Designing a minibinder against a DUF6514 family protein

The target is a DUF6514 family protein from Oscillospiraceae, possibly just one domain of it.

Target sequence: MNRKSGRKQRMVIYQVIEEILEISEIGSYTTFGICAYQKAGDDPKQLSHVPDVFLHREEAERFAGMCNRLELDVSHLFDVIADIL

Starting binder, 88 residues: QEESMSEAKRRARELLERAFGRDGELAPFAEAYARRLESVDDETAERLVDIYDEAVEEGADVDDDPEARERLRSAMSLVLRRASEAAQ

The two are predicted to dock like this:
């Protein structure tokens, strides 16, 4: 076998999602997570949502950019995030 | 000054494993956060336990409600990441 499976499943796009996280007794915080979307020419469909991975947008944008540049398979997203936790 | 596995840290680890599950896709998160528990103080570990216990007392069904479980994961990870960043 000279190659793994072909390309990623249909165009998968990684984006930063900004969310407000309200936690009793801790407060309200803006956090940054990662969403993976399937771009198929129709409406994008969310394939994965990993909230609250980064405290800062810049970190999240760098991570999402890396995922897009490497054409990360969405099945590996959680492992890659776990490596940086 | 000792990085012992206190009662709070042992319980926080168990609760992290419950919140992230052993469903395969999030199990690596539980492992990563377990490593962080060794470097944070007991107050942080106690806070994780409190967050989990309060959610359950308010009716969260961590085993059978994916949205409740996701909220717990987010709250617990926020606490751990903030504690880790403060240590830098």
């Amino acid at each position: 076998m000279n190659r793994k499976s072909g390309r990623k499943q249909r165009m998968v796009i990684y984006q930063v999602i900004e969310e407000i996280l309200e936690i009793s007794e801790i407060g309200s915080y803006t956090t940054f997570g990662i969403c993976a979307y399937q771009k198929a020419g129709d409406d994008p469909k969310q394939l994965s949502h990993v909230p609250d991975v980064f405290l800062h947008r810049e970190e999240a944008e760098r991570f999402a950019g890396m995922c897009n540049r490497l054409e990360l398979d969405v099945s590996h997203l959680f492992d890659v995030i776990a490596d940086i936790l | 000054q000792e990085e012992s596995m206190s009662e709070a840290k042992r319980r926080a680890r168990e609760l992290l494993e419950r919140a992230f599950g052993r469903d395969g896709e999030l199990a690596p998160f539980a492992e990563a956060y377990a490593r962080r528990l060794e470097s944070v103080d007991d107050e942080t570990a106690e806070r994780l336990v409190d967050i989990y216990d309060e959610a359950v007392e308010e009716g969260a069904d961590v085993d059978d409600d994916p949205e409740a479980r996701e909220r717990l994961r987010s709250a617990m990870s926020l606490v751990l990441r903030r504690a880790s960043e403060a240590a830098q």

The target's site includes a helix bearing Phe78, Ile81 and Ala82, strands bearing Leu21, Ile23, Ile26, Tyr29 and Val50, and loop residues such as Asp52, Leu55, His56 and Leu85. The binder meets it mainly with helices 2 and 4. All structures and binding changes here are computed, not measured. Each trial makes substitutions in the template, the best binder so far, and is judged against it.

Trial 1. What does F29Y + R47Y + E70P do?

Prediction: The effect is negative, and no reliable complex emerges. Binder Phe29 lies against the target's Val50, Phe78, Ile81, Ala82 and Leu85, an oily patch that may resist a hydroxyl. Proline also removes Glu70's hydrogen bond to target His49 and could distort helix 4. Arg47 makes little contact.

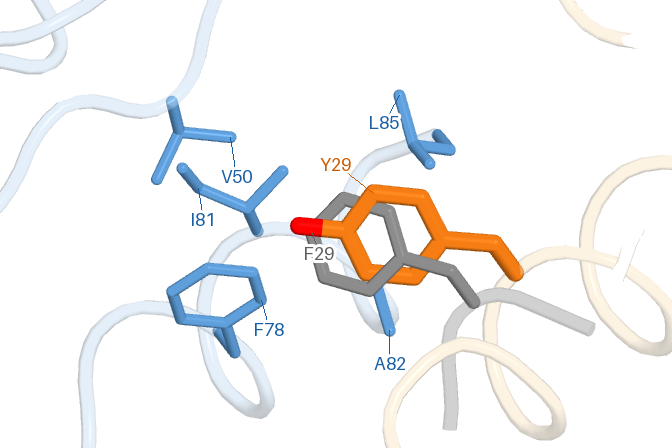
F29Y, with the old side chain gray, the new one orange, and target Val50, Phe78, Ile81, Ala82 and Leu85 blue. Throughout, dashed lines are the polar contacts of just the one model drawn; the description keeps to bonds found in a majority of the models.

Trial 2. How does R35N + R82H fare?

Prediction: Its effect is negative. Binder position 35 loses a faint contact with target Ala82, while His82 lies against target Tyr29 and Leu55 as arginine did. These contacts leave the decline largely unexplained.

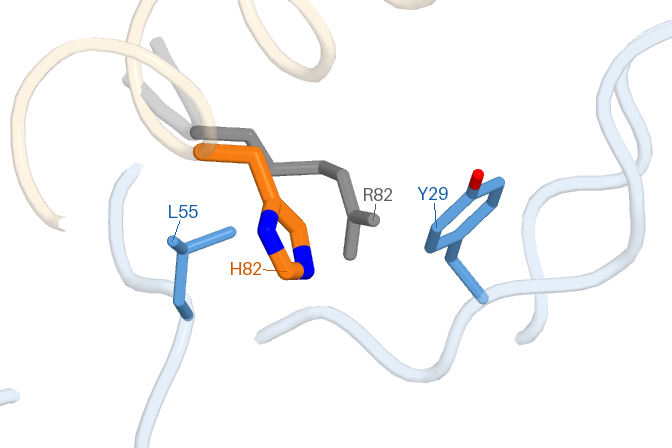
R82H beside target Tyr29 and Leu55.

Trial 3. What follows from S74Y + L78Y + R81Y?

Prediction: A strongly negative effect, with no dependable pose. In the template, these helix 4 positions cover target Leu21, Ile23, Tyr29, Val53 and Leu55, and Arg81 hydrogen-bonds to the target backbone. Three large rings may overcrowd that face.

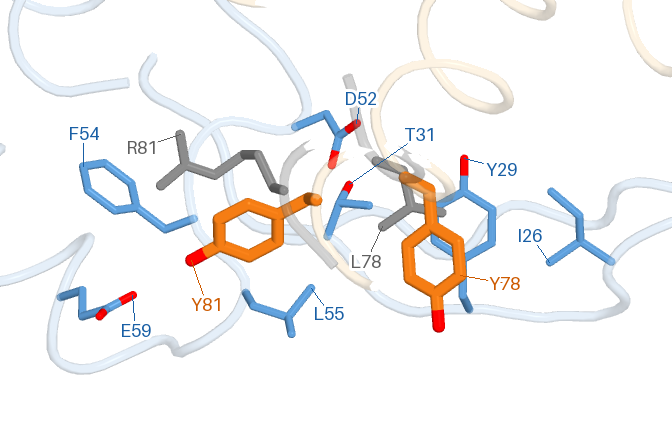
R81Y and L78Y near target Ile26, Tyr29, Asp52 and Leu55.

Trial 4. What about P28A + R36I?

Prediction: The effect is positive, and this becomes the template. Where arginine only grazed target Leu85, binder Ile36 settles against it, a natural hydrophobic pairing. Binder Phe29 gains target Val53, and Arg81 gains target Leu85. Ala28 stays marginal to the interface but may steady helix 2 better than proline, so either substitution could contribute.

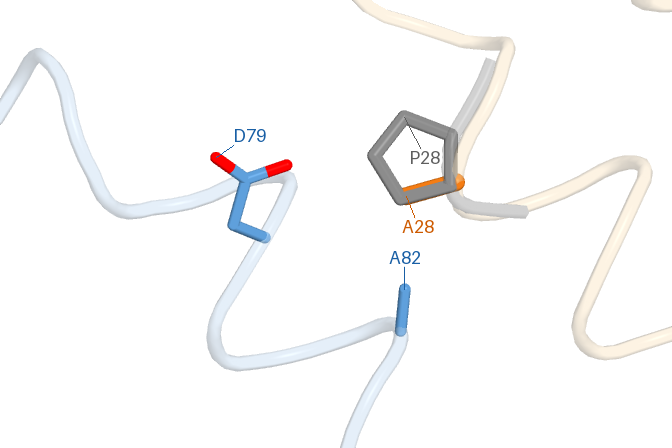
P28A near target Asp79 and Ala82.

Trial 5. How does E25Q + S84K compare?

Prediction: With a positive effect, it is the new template. Binder Gln25 still rests on target Phe78, now without a charge. Lys84 hydrogen-bonds to the backbone of target Leu85, where serine had no lasting contact, and binder Arg81 gains a salt bridge to target Asp52. These additions may outweigh some lost packing at binder Phe29 and Ser74.

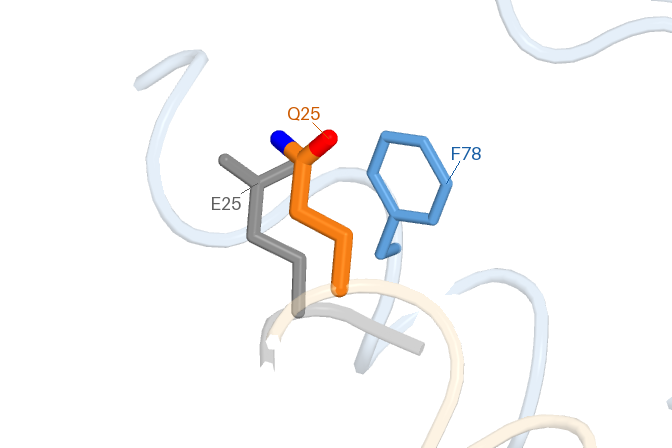
E25Q beside target Phe78.

Trial 6. What does S77D + R82H do?

Prediction: The effect is strongly negative, and the placement becomes uncertain. Binder Ser77 sits at the edge of target Asp52, so aspartate could bring like charges together. Replacing Arg82, which rests on target Leu55, removes a positive charge too.

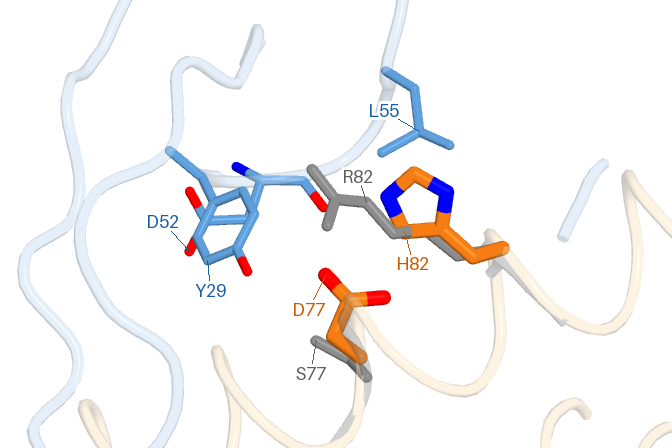
R82H and S77D near target Tyr29, Asp52 and Leu55.

Trial 7. What comes of A75F + V79F?

Prediction: A negative effect. Binder Phe75 adds target Ile26 to alanine's contact with Ile23, while Phe79 finds no lasting partner. Binder Arg81 loses its salt bridge to target Asp52, which may cost more than the added packing returns.

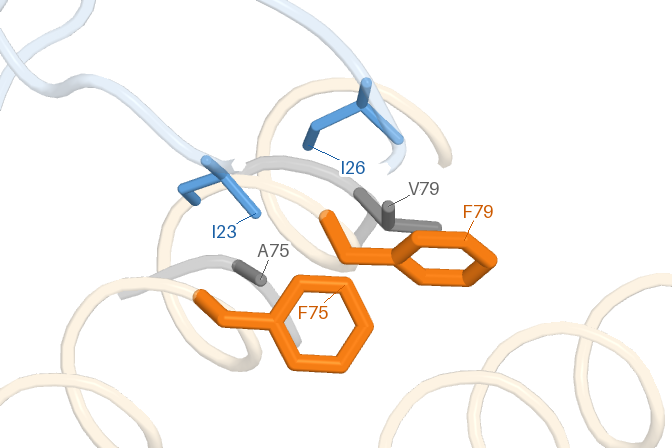
A75F and V79F near target Ile23 and Ile26.

Trial 8. How does Q25F + Y33D + E54Y fare?

Prediction: Its effect is strongly negative, with no trustworthy complex. Binder Tyr33 covers target Leu85, and aspartate is a poor partner for leucine. Gln25 meets target Phe78 and Glu54 meets target Glu25, so the new rings could also be responsible.

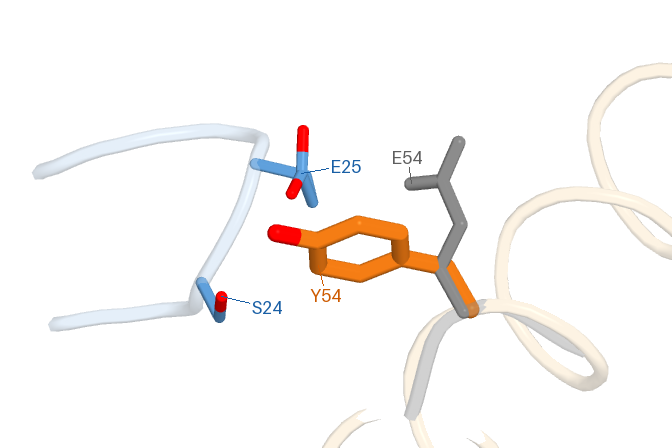
E54Y, overlaid on the template's pose, near target Ser24 and Glu25.

Trial 9. What about L78F + R81E?

Prediction: Strongly negative is the effect, and no clear pose is found. Glutamate replaces binder Arg81's salt bridge to target Asp52 with a likely repulsion. Phenylalanine may also crowd target Ile26 and Tyr29, where Leu78 sat.

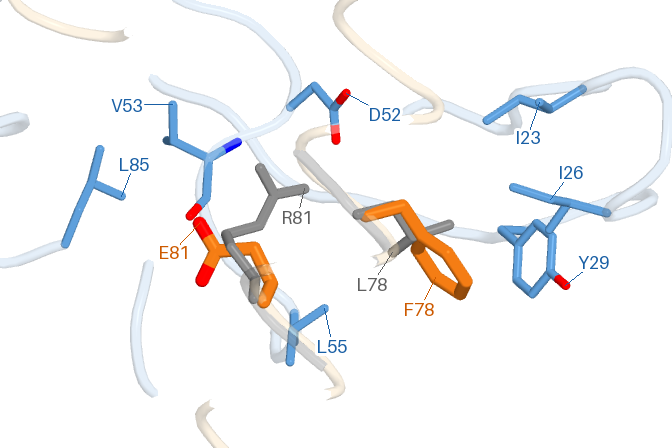
R81E and L78F, overlaid on the template's pose, near target Ile26, Tyr29 and Asp52.

Trial 10. What follows from L26Y + S74Y?

Prediction: The effect is negative. Binder Tyr26 keeps leucine's contact with target Phe78. Tyr74 gives up serine's hydrogen bond to target Asp52, but lies against Leu21, Pro51 and Asp52 and makes a backbone hydrogen bond with target Tyr29. Binder Phe29 trades target Val53 for Leu85. The contacts offer no clear cause.

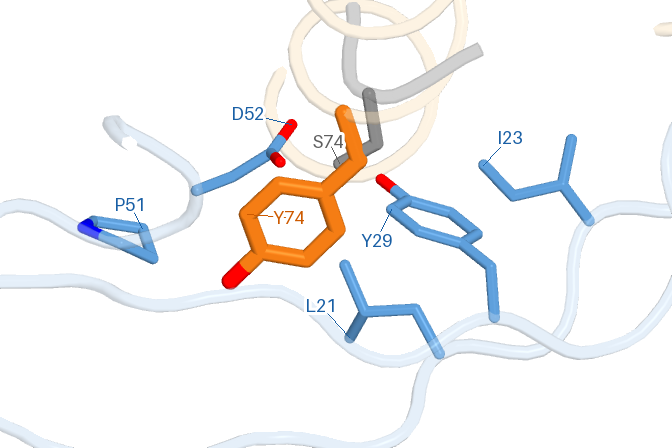
S74Y among target Leu21, Ile23, Tyr29, Pro51 and Asp52.

Trial 11. How does R11I + S74H + L78H compare?

Prediction: The effect is positive, so all three enter the template. Binder His74 keeps the hydrogen bond to target Asp52 and adds packing against Leu21 and Ile23; a compact polar ring seems suited to this mixed surface. His78 retains leucine's contacts with target Ile26 and Tyr29, and position 11 stays off the interface. The individual contributions are unresolved.

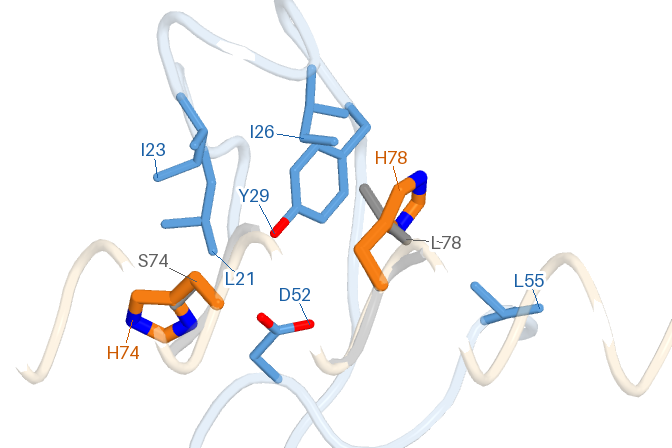
S74H and L78H near target Leu21, Ile23, Ile26, Tyr29 and Asp52.

Trial 12. What does Y33L + A75M do?

Prediction: It has a strongly negative effect and cannot be placed reliably. Leucine may cover target Leu85 less well than binder Tyr33, and methionine may be too long where Ala75 meets target Ile26.

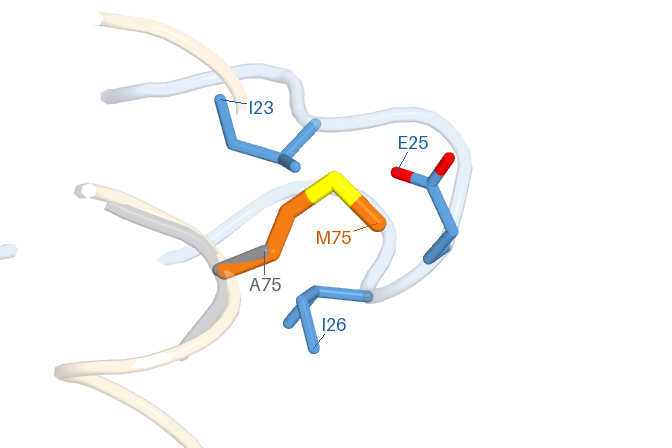
A75M, overlaid on the template's pose, near target Ile23, Glu25 and Ile26.

Trial 13. What comes of F29Y + H74S?

Prediction: A strongly negative effect. Binder Tyr29 stays in the hydrophobic patch but exchanges target Val53 for Leu85, and binder Leu26 and Ala32 lose target Phe78 and Ala82, respectively. Ser74 still hydrogen-bonds to target Asp52 but no longer covers Leu21 and Ile23. Both helices may be less well seated.

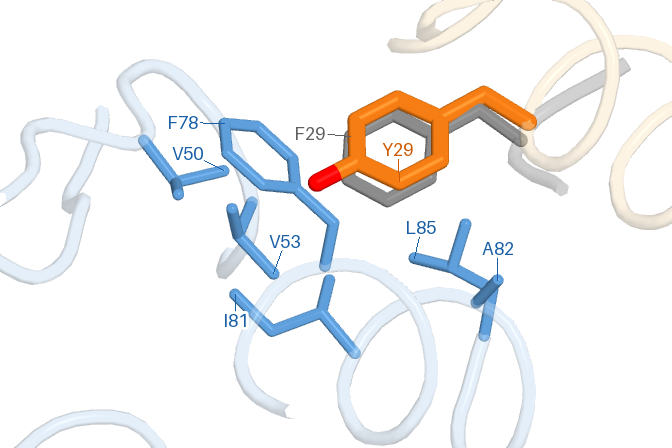
F29Y among target Val50, Val53, Phe78, Ile81, Ala82 and Leu85.

Trial 14. How does E54L + R71K + H74N fare?

Prediction: The effect is strongly negative. Binder Asn74 keeps only target Leu21, losing Ile23 and the hydrogen bond to Asp52, a plausible cause. Leu54 moves against target Glu25, and Lys71 loses arginine's faint contact with target Ile23.

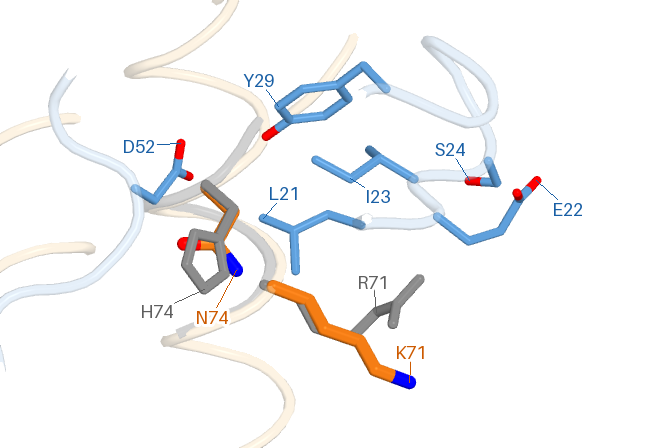
H74N and R71K near target Leu21, Ile23 and Asp52.

Trial 15. What about F29V + E85F?

Prediction: No convincing complex forms, and the effect is strongly negative. Valine is probably too small to span target Val50, Val53 and Phe78 as binder Phe29 does. Phenylalanine at binder position 85 cannot supply glutamate's hydrogen bond to target His56.

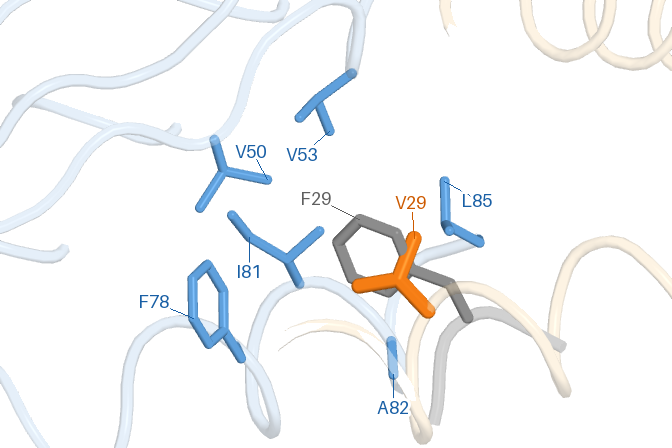
F29V among target Val50, Val53, Phe78, Ile81, Ala82 and Leu85.

Trial 16. What follows from F29K + K84R?

Prediction: Its effect is strongly negative. Binder Lys29 merely skims the patch that phenylalanine filled, and binder Leu26 loses target Phe78. Arg84 preserves the hydrogen bond to the backbone of target Leu85, so the charged side chain at position 29 is the likelier cause.

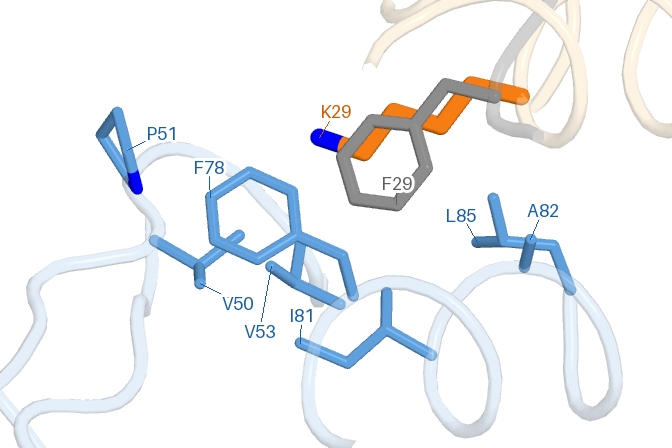
F29K near target Val50, Phe78, Ile81, Ala82 and Leu85.

Trial 17. How does A27R + R81K compare?

Prediction: The effect is about neutral, and the template stays. Binder Lys81 preserves arginine's salt bridge to target Asp52, its backbone hydrogen bond there and its contact with Leu55, suggesting that either positive side chain can serve. Position 27 remains off the interface.

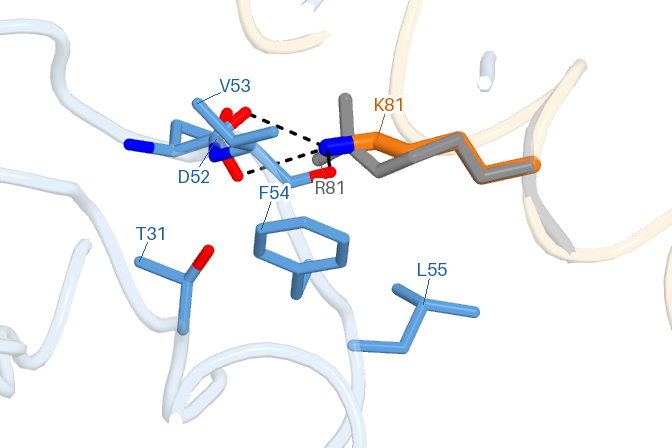
R81K near target Asp52, Val53 and Leu55.

The best design is the template from trial 11, carrying R11I + E25Q + P28A + R36I + S74H + L78H + S84K. It is predicted to bind far better than the start, with a confidently modelled interface.

Final sequence: QEESMSEAKRIARELLERAFGRDGQLAAFAEAYARILESVDDETAERLVDIYDEAVEEGADVDDDPEARERLRHAMSHVLRRAKEAAQ

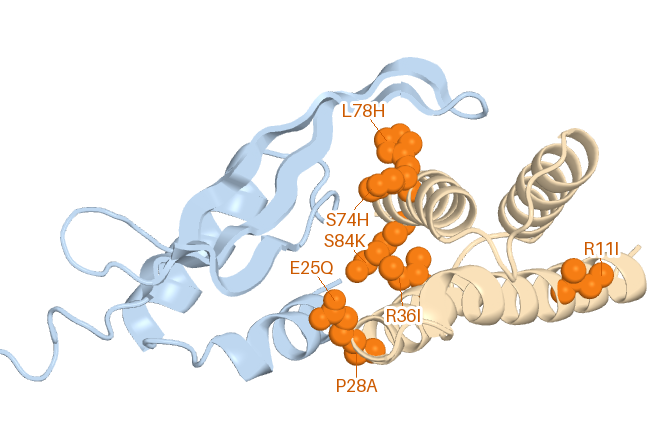
The final complex, with the target pale blue, the binder pale orange, and side chains that differ from the start as orange spheres.

On binder helix 2, the predictions favor Phe29 in the hydrophobic patch of target Val50, Val53, Phe78, Ile81 and Ala82. Binder Gln25 and Leu26 flank target Phe78, while Tyr33 and Ile36 cover target Leu85.

On helix 4, they favor His74, which combines packing on target Leu21 and Ile23 with a hydrogen bond to Asp52, and arginine or lysine at binder position 81 to pair with that aspartate. Small Ala75 and compact His78 fit against target Ile26, Arg82 rests on target Leu55, and Lys84 and Glu85 hydrogen-bond to the target's Leu85 backbone and His56, respectively.

Every trial combines substitutions, so these preferences are inferences. The predictions argue against replacing binder Phe29, Tyr33 or His74, placing acidic side chains near target Asp52, and crowding helix 4 with bulky residues.